Side-chain replacements in a nanobody against a BamD-like protein

The target is an outer membrane lipoprotein BamD-like domain-containing protein from a Gemmatimonadaceae bacterium.

Target sequence: MTRRSVVVGLSILIAGSLAGCAKPPAAEPPGPATATTFANALTAAEARAEAGDYVGADRILADFALKEKGTPEGQEVAFWRAMYMVDPNNKGASMAEAVRALDIYLATPGVKWSRAHAQVLRRTALSVQALRTQQPIRLAAGRDTVFVTREEEIAALRDQLAKANAELERIKKRLADPGR

Starting nanobody, numbered sequentially along its chain: QVQLQESGGGLVQAGGSLRLSCAASGHISIIYTMGWFRQAPGKEREFVGAIKTITGRTSYADSVKDRFTISRDNAKNTVYLEMNNLKPEDTAVYYCAASRLAFALRLTPGDVDYWGQGTQVTVSS

Computed backbone of the complex, before any changes:
């Protein structure tokens, strides 16, 4: 049984084109010293963040970005700073700041090693922001209704919990004292 | 490079009010926090308050809370310090400050990347 093959009259040979187009032309490795100092900066920032020192982590990254301005490694720092901006343990940052930082990263000319990750993180930050600001929960305040966001409600509940715990500790102290 | 231009200092009676301005120019997109420090004669530079450039969230030193307000005009890249109920102990050189640090709402002098020239505020008793 003979297969019918139609030879396309195009001048382009697939085998030659595949060999010539297999490598991305923009993928050059960083210089050894810059790559090493970038890896060291990321590692040091991670250690600071794990210890709860997000300010120190950000200082390391911000200083590297300034020192290595114009390099691919320096540009990548903006993505890593945005990672700490979405960390729920980081009380010093916000989703709005993360989106801003990721917009700057994505808009900067040149090769972006974390483009796909930045796009996902940006959409995630926007989704979290939308959930936090969606329809305020109504709270009664005397005769008037008060609208609050989820973040305001969480803060109020944390404050109420702290006050309740303090009252409980006062009661425990009074009960432990044999005075009448 | 970021340049900070302060204005609005002067002499005022105790209980009075004064408004300071700080206009930022240059590469301001790298600035996440702006604020104010002050330095009284013979004392170290101390934090007064700060504002986040994107969110508008503010923080104040305890000594000025409820009397001072920091605000921002995004269109002019200008930060204001409105000082009310001024006391003689508020007498100082007031410095505008800007920081590249994203997560520090309360700043130390070491967190500050750019300083203004300072403006004198004198509160007479």
């Amino acid at each position: 049984m003979t297969r019918r093959s139609v030879v396309v009259g195009l001048s382009i040979l697939i085998a030659g084109s595949l060999a010539g187009c297999a490598k991305p032309p923009a993928a050059e490795p960083p210089g050894p010293a810059t790559a090493t100092t970038f890896a060291n900066a990321l590692t040091a920032a991670e250690a600071r963040a794990e210890a709860g020192d997000y300010v120190g982590a950000d200082r390391i990254l911000a200083d590297f970005a300034l020192k290595e301005k114009g390099t691919p490694e320096g540009q990548e720092v903006a993505f890593w700073r945005a990672m700490y901006m979405v960390d729920p343990n980081n009380k010093g940052a916000s989703m709005a700041e993360a989106v801003r930082a990721l917009d700057i990263y994505l808009a900067t000319p040149g090769v972006k090693w974390s483009r796909a990750h930045a796009q996902v993180l940006r959409r995630t930050a926007l989704s979290v922001q939308a959930l936090r600001t969606q329809q305020p929960i109504r709270l009664a305040a005397g005769r008037d209704t008060v609208f609050v966001t989820r973040e305001e409600e969480i803060a109020a509940l944390r404050d109420q919990l702290a006050k309740a715990n303090a009252e409980l500790e006062r009661i425990k102290k009074r009960l432990a004292d044999p005075g009448r | 490079q970021v340049q900070l231009q302060e204005s609005g200092g002067g002499l005022v009676q105790a209980g009075g009010s004064l408004r300071l301005s700080c206009a930022a120019s240059g590469h301001i997109s790298i600035i996440y926090t702006m604020g104010w420090f002050r330095q009284a004669p013979g004392k170290e530079r101390e934090f007064v308050g700060a504002i986040k450039t994107i969110t508008g969230r503010t923080s104040y030193a305890d000594s000025v809370k409820d009397r001072f307000t920091i605000s921002r005009d995004n269109a002019k890249n200008t930060v204001y310090l409105e000082m009310n109920n001024l006391k003689p102990e508020d007498t100082a050189v007031y410095y505008c400050a800007a920081s590249r640090l994203a997560f520090a709402l309360r700043l130390t002098p070491g967190d500050v990347d750019y300083w203004g020239q300072g403006t004198q505020v004198t509160v007479s008793s």

All structures and binding outcomes here were computed, and none was measured in an experiment.

Trial 1 made the replacements R57P+F103L in the starting design, the first baseline, and predicted binding was reduced. The binder's Arg57, in CDR2, had hydrogen-bonded to the backbone of target Lys91. Its Phe103, in CDR3, had nestled among target Tyr54, Asp58, Tyr84, Met85, Asn90, Gly92 and Ala93. Proline cannot donate that bond and leucine offers less surface, but the variant could not be placed reliably on the target, and neither replacement could be blamed alone.

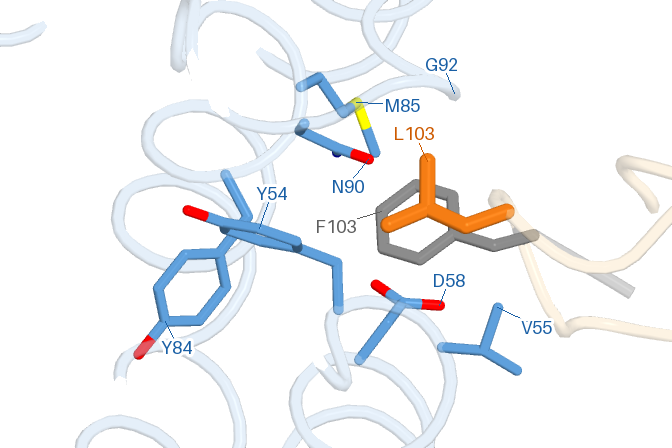
F103L is shown with target Tyr54, Asp58, Tyr84, Met85 and Asn90, with the old side chain gray, the new one orange and target residues blue. These views use one predicted model apiece and draw its polar contacts as dashes; a bond that most other predictions lack is treated as absent in the text.

Trial 2 tested I54T+D111I, and predicted affinity decreased. In the baseline, binder Ile54 in CDR2 lay against target Ala96, Glu97 and Arg100, while binder Asp111 in CDR3 formed a salt bridge with target Arg59. The pair made a nonpolar contact more polar and removed a complementary charge. Either could have hurt, and the modelled complex was too uncertain to show new contacts.

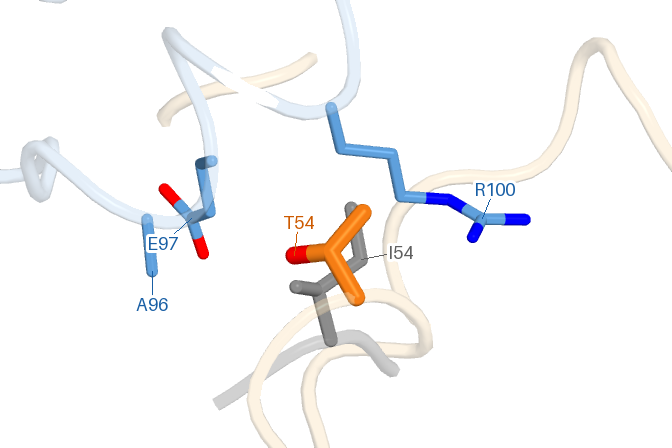
I54T is shown with target Ala96, Glu97 and Arg100.

Trial 3 introduced R100L in CDR3, which improved predicted binding. The binder's arginine had made a salt bridge with target Asp63, hydrogen-bonded to the backbone of Ala62 and touched Leu66. Leucine simply rested on Ala62 and kept the main-chain hydrogen bond to target Arg81, while binder Arg57 lost its bond to target Lys91. The gain was not obvious from these contacts, though leucine may cost less to bury than a flexible, charged side chain. R100L joined the baseline.

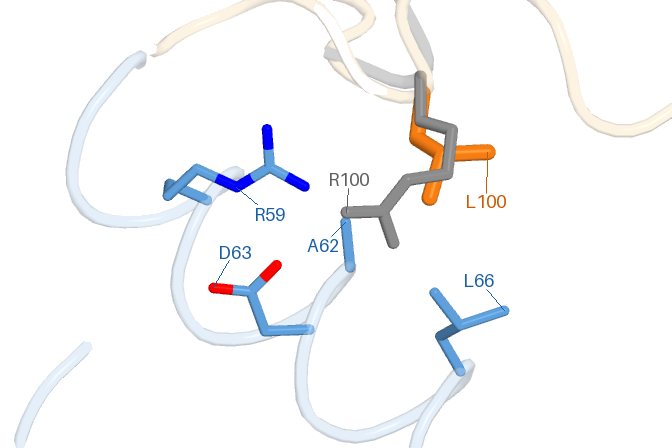
R100L is shown with target Arg59, Ala62, Asp63 and Leu66.

In trial 4, the replacement was F103H, and predicted affinity fell. Histidine kept much of the binder's packing, added target Val55 and hydrogen-bonded to target Asp58 and Asn90, but lost contact with target Tyr54 and Gly92. The new bonds apparently did not make up for a smaller, more polar ring. Polar groups already bond to water, so pairing them in an interface often gains little.

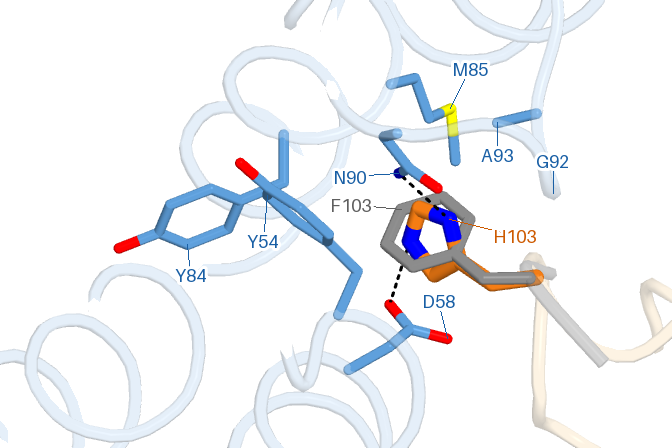
F103H is shown with target Tyr54, Asp58, Tyr84, Met85 and Asn90.

With L100Y in trial 5, predicted binding was reduced. Tyrosine retained the main-chain bond to target Arg81 but leaned on target Leu66 instead of Ala62. Binder Arg57 regained its bond to target Lys91 and binder Phe103 reached target Val55, whereas binder Asp111 lost a main-chain bond to target Arg59. The bulky ring may have nudged CDR3 into a poorer fit.

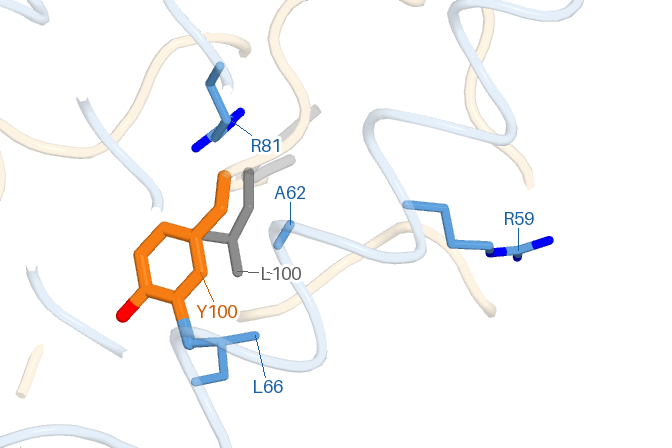
L100Y is shown with target Arg59, Ala62, Leu66 and Arg81.

Trial 6 combined I54T+L100F, and predicted affinity decreased sharply. No dependable binding arrangement emerged, so the fate of the contacts made by binder Ile54 and Leu100 was unknown. The result agreed with a poor fit for rings at binder position 100, but threonine could also have been responsible.

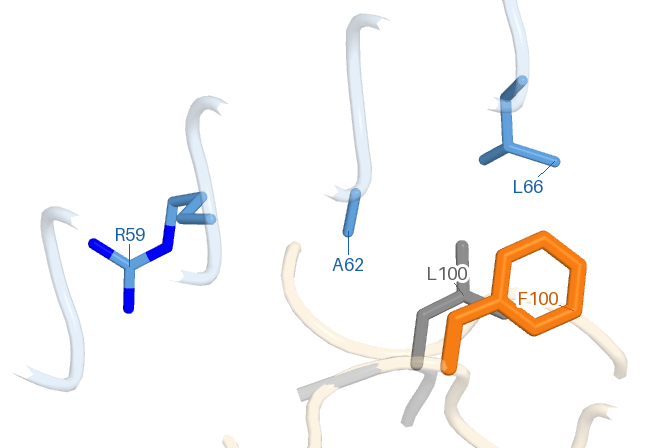
L100F is shown with target Arg59, Ala62 and Leu66.

Trial 7 made the CDR1 replacement S29D, and predicted binding was greatly improved. The binder's serine had only grazed target Arg100 and Ile104. Aspartate formed a salt bridge with that arginine and also hydrogen-bonded to it through the main chain, although binder Phe103 lost touch with target Ala93. A negative charge beside the arginine probably turned a marginal position into an anchor. S29D was carried forward with R100L.

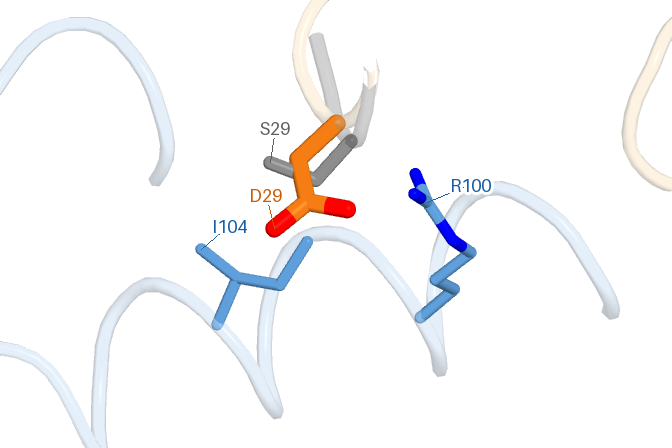
S29D is shown with target Arg100 and Ile104.

Trial 8 tested D113N in CDR3, which greatly reduced predicted binding. Binder Asp113 had formed a salt bridge with target Arg59 while sitting near the like charge of target Asp63. Neutral asparagine had neither interaction and merely brushed target Leu66. Binder Asp111 took up a salt bridge with Arg59, and binder Leu101 came away from target Asp58. The original attraction seemingly outweighed the nearby repulsion.

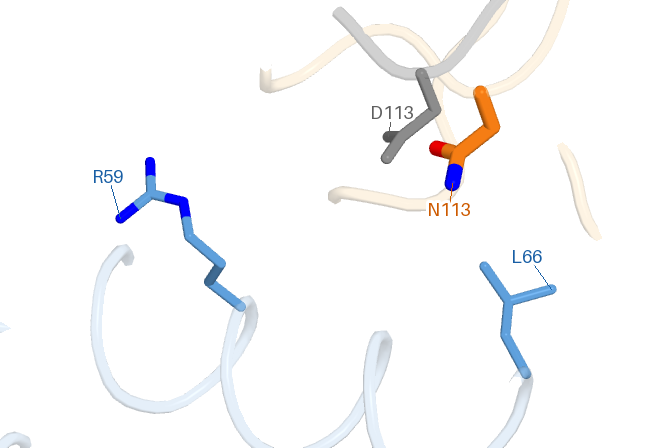
D113N is shown with target Arg59 and Leu66.

In trial 9, I54G decreased predicted affinity. Without a side chain, this binder position left target Ala96 and Glu97 and scarcely reached target Arg100. Binder Asp29 also lost its salt bridge and hydrogen bond to that arginine, and new contacts from binder Tyr32, Lys52 and Phe103 did not compensate. A nonpolar side chain here may both cover the target helix and steady the neighboring charge pair.

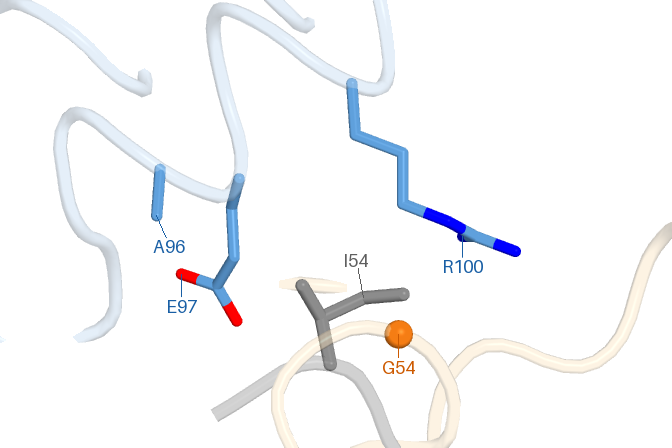
I54G is shown with target Ala96, Glu97 and Arg100.

Trial 10 introduced D29K, and predicted affinity dropped steeply. Where aspartate had paired with target Arg100, lysine found no lasting partner. Binder Tyr32 also slipped off target Met85 and binder Ile54 off target Ala96, despite new hydrogen bonds from CDR2. Taken with the serine and aspartate results, this charge reversal suggested that binder position 29 should be negative.

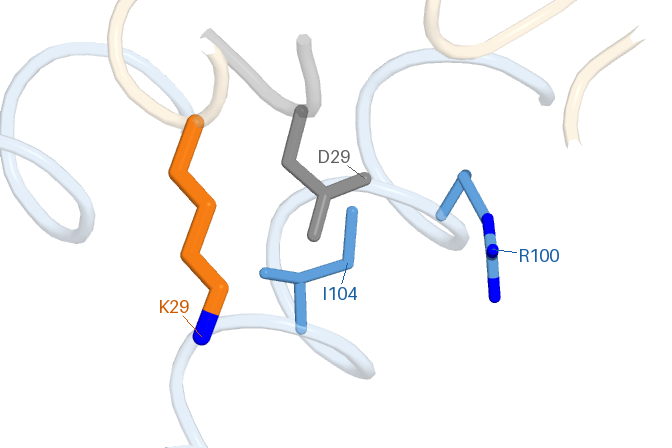
D29K is shown with target Arg100 and Ile104.

Trial 11 paired L100V+A102I in CDR3, and predicted binding was strongly reduced. Both binder positions kept their main-chain bonds, to target Arg81 and Asp58 respectively. Isoleucine added packing against target Asp58, Arg81 and Met85, but binder Ala104 lost target Val55. Two side chains branched close to the backbone might have crowded the loop, although their separate effects were not tested.

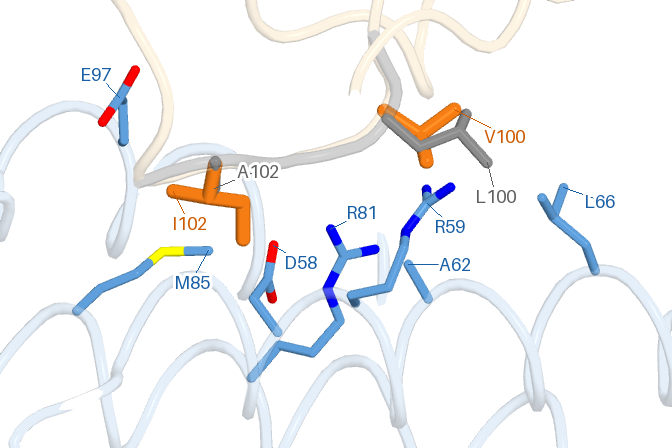
L100V+A102I is shown with target Asp58, Ala62, Arg81 and Met85.

For trial 12, the replacement was Y32E in CDR1, and predicted affinity decreased. The binder's tyrosine had lain against target Met85 and Glu97, whereas glutamate only skimmed target Arg81. CDR2 gained polar contacts, including a salt bridge from binder Arg57 to target Glu97, but binder Asp29 lost its hold on target Arg100. This site probably suits a broad, neutral ring better than an acid close to Glu97.

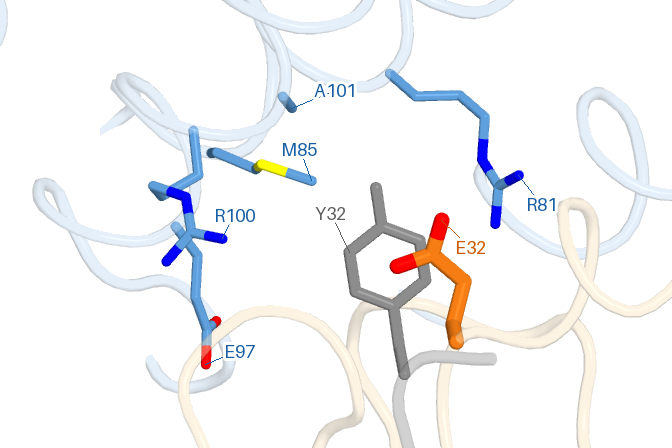
Y32E is shown with target Arg81, Met85 and Glu97.

Trial 13 tested L101F+A104N in CDR3, and predicted binding was much reduced. Binder Leu101 had rested on target Asp58 and Arg59, and binder Ala104 on target Val55. Both replacements added bulk, and asparagine brought polarity to a nonpolar contact. With no trustworthy model of the complex, crowding remained a guess.

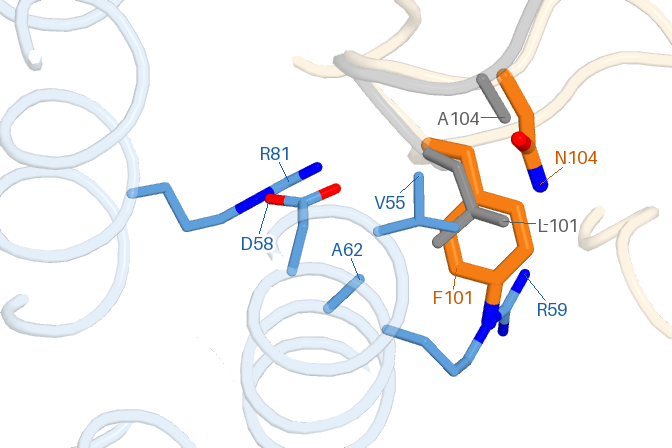
L101F+A104N is shown with target Val55, Asp58 and Arg59.

With K52H in CDR2, trial 14 saw a large decrease in predicted affinity. The binder's lysine had formed a salt bridge with target Glu97. Histidine still touched and hydrogen-bonded to Glu97, but it is shorter and mostly uncharged at neutral pH. Binder Tyr32 gained target Arg81, while binder Phe103 lost target Asn90. A neutral hydrogen bond was probably a poor substitute for the charge pair.

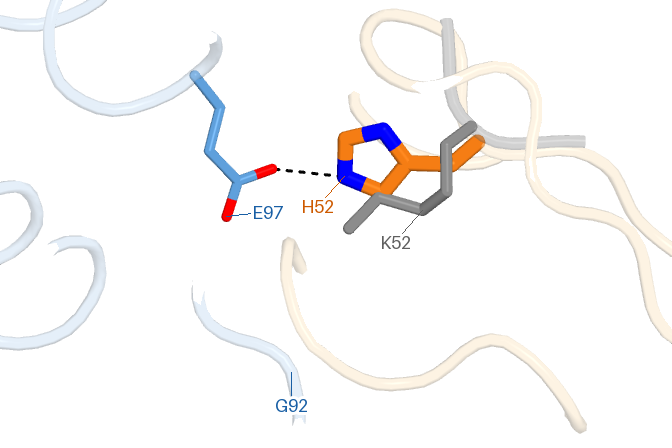
K52H is shown with target Gly92 and Glu97.

Trial 15 combined T55N+A104S, which reduced predicted binding. Binder Thr55 in CDR2 had hardly reached target Ser94 and Glu97, and asparagine made a hydrogen bond to Ser94. Serine at binder position 104 stayed against target Val55. Binder Tyr32 and Lys52 gained contacts, but binder Asp29 lost its main-chain bond to target Arg100. These changes did not clearly explain the decline or single out either replacement.

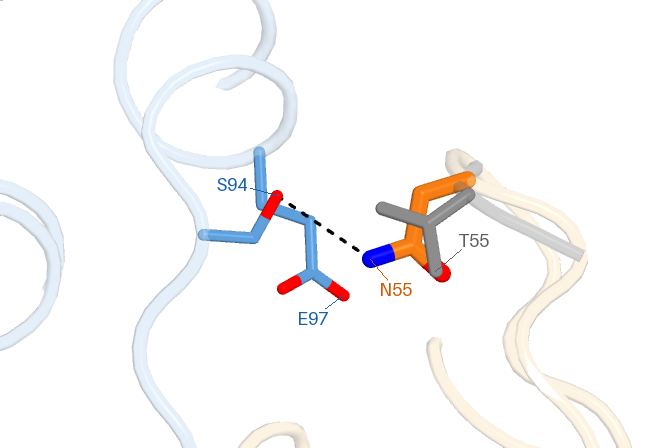
T55N is shown with target Ser94 and Glu97.

Trial 16 applied F103H to the baseline that now held Asp29, and predicted affinity decreased greatly. This time histidine lost the packing against target Tyr54, Asp58, Tyr84, Met85 and Asn90, and only glanced off target Val55. Binder Asp29 also lost its main-chain bond to target Arg100. Histidine was thus modelled differently in the two backgrounds, but both outcomes pointed to a preference for the nonpolar phenyl ring.

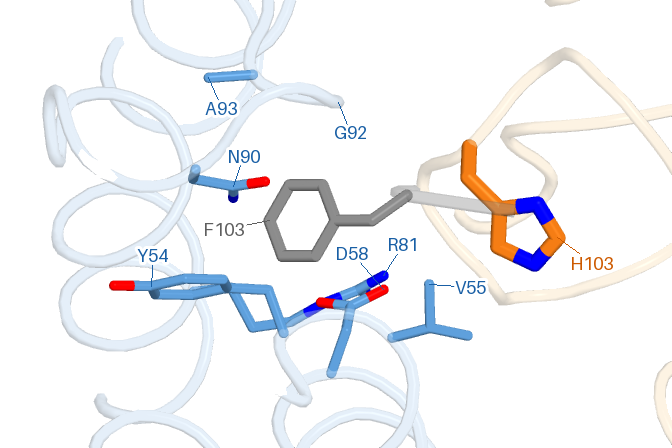
F103H is shown with target Tyr54, Val55, Asp58 and Asn90.

Trial 17 introduced I54V+L101I, and predicted affinity increased. Valine, though smaller, preserved the binder's contacts with target Ala96, Glu97 and Arg100. Isoleucine kept those with target Asp58 and Arg59 and also reached target Val55. These conservative replacements may have refined the fit while staying nonpolar, but neither could be credited alone. Both entered the baseline.

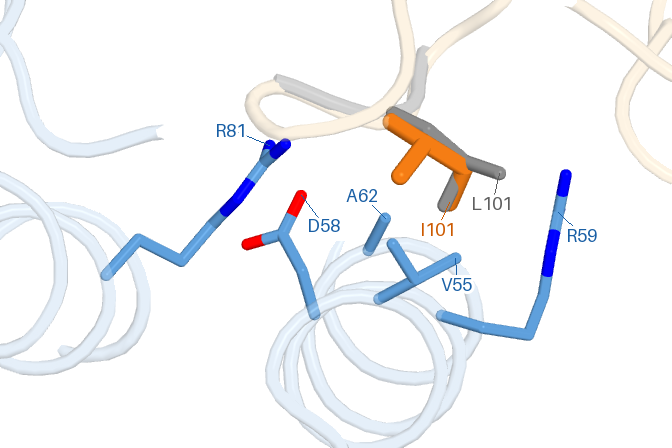
L101I is shown with target Val55, Asp58 and Arg59.

In trial 18, D111F greatly reduced predicted binding. The binder's aspartate had hydrogen-bonded through its main chain to target Arg59, while phenylalanine lay against target Val55 instead. Binder Ile101 lost its own contact with Val55, and binder Phe103 lost target Asn90. The ring probably displaced useful packing while removing a negative charge near the arginine.

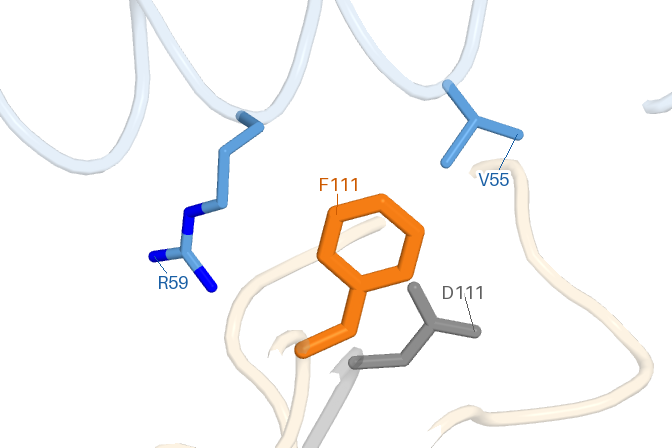
D111F is shown with target Val55 and Arg59.

The best design overall was the one from trial 17, carrying S29D+I54V+R100L+L101I. Its predicted binding was greatly improved over the start, and its interface was modelled with confidence.

Final sequence: QVQLQESGGGLVQAGGSLRLSCAASGHIDIIYTMGWFRQAPGKEREFVGAIKTVTGRTSYADSVKDRFTISRDNAKNTVYLEMNNLKPEDTAVYYCAASLIAFALRLTPGDVDYWGQGTQVTVSS

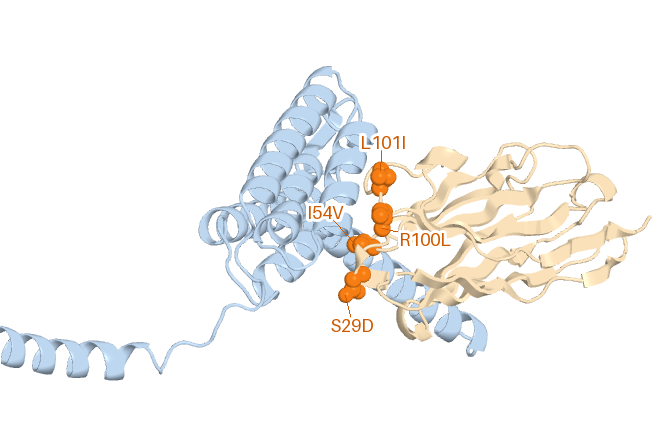
The whole final complex is shown with the target pale blue, the binder pale orange and the side chains that differ from the start as orange spheres.

Overall, the predictions favored complementary charges around a closely fitted, largely nonpolar center. The preferred charges were binder Asp29 facing target Arg100, binder Lys52 facing target Glu97, and binder Asp113 and Asp111 near target Arg59. For packing, they favored binder Phe103 among target Tyr54, Tyr84 and Met85, and binder Tyr32 against target Met85 and Glu97. Moderate aliphatic side chains suited binder positions 54, 100 and 101, while alanines at 102 and 104 were retained, though replaced only in pairs with other positions. The main chain at binder positions 100 and 102 supplied hydrogen bonds to target Arg81 and Asp58.

The predictions disfavored neutralizing or reversing those charges, stripping the side chain from binder position 54, placing histidine at 103 or glutamate at 32, and adding aromatic bulk at 100 or 111. An extra hydrogen bond or packing contact was no guarantee of higher predicted affinity, especially when an existing one was lost elsewhere.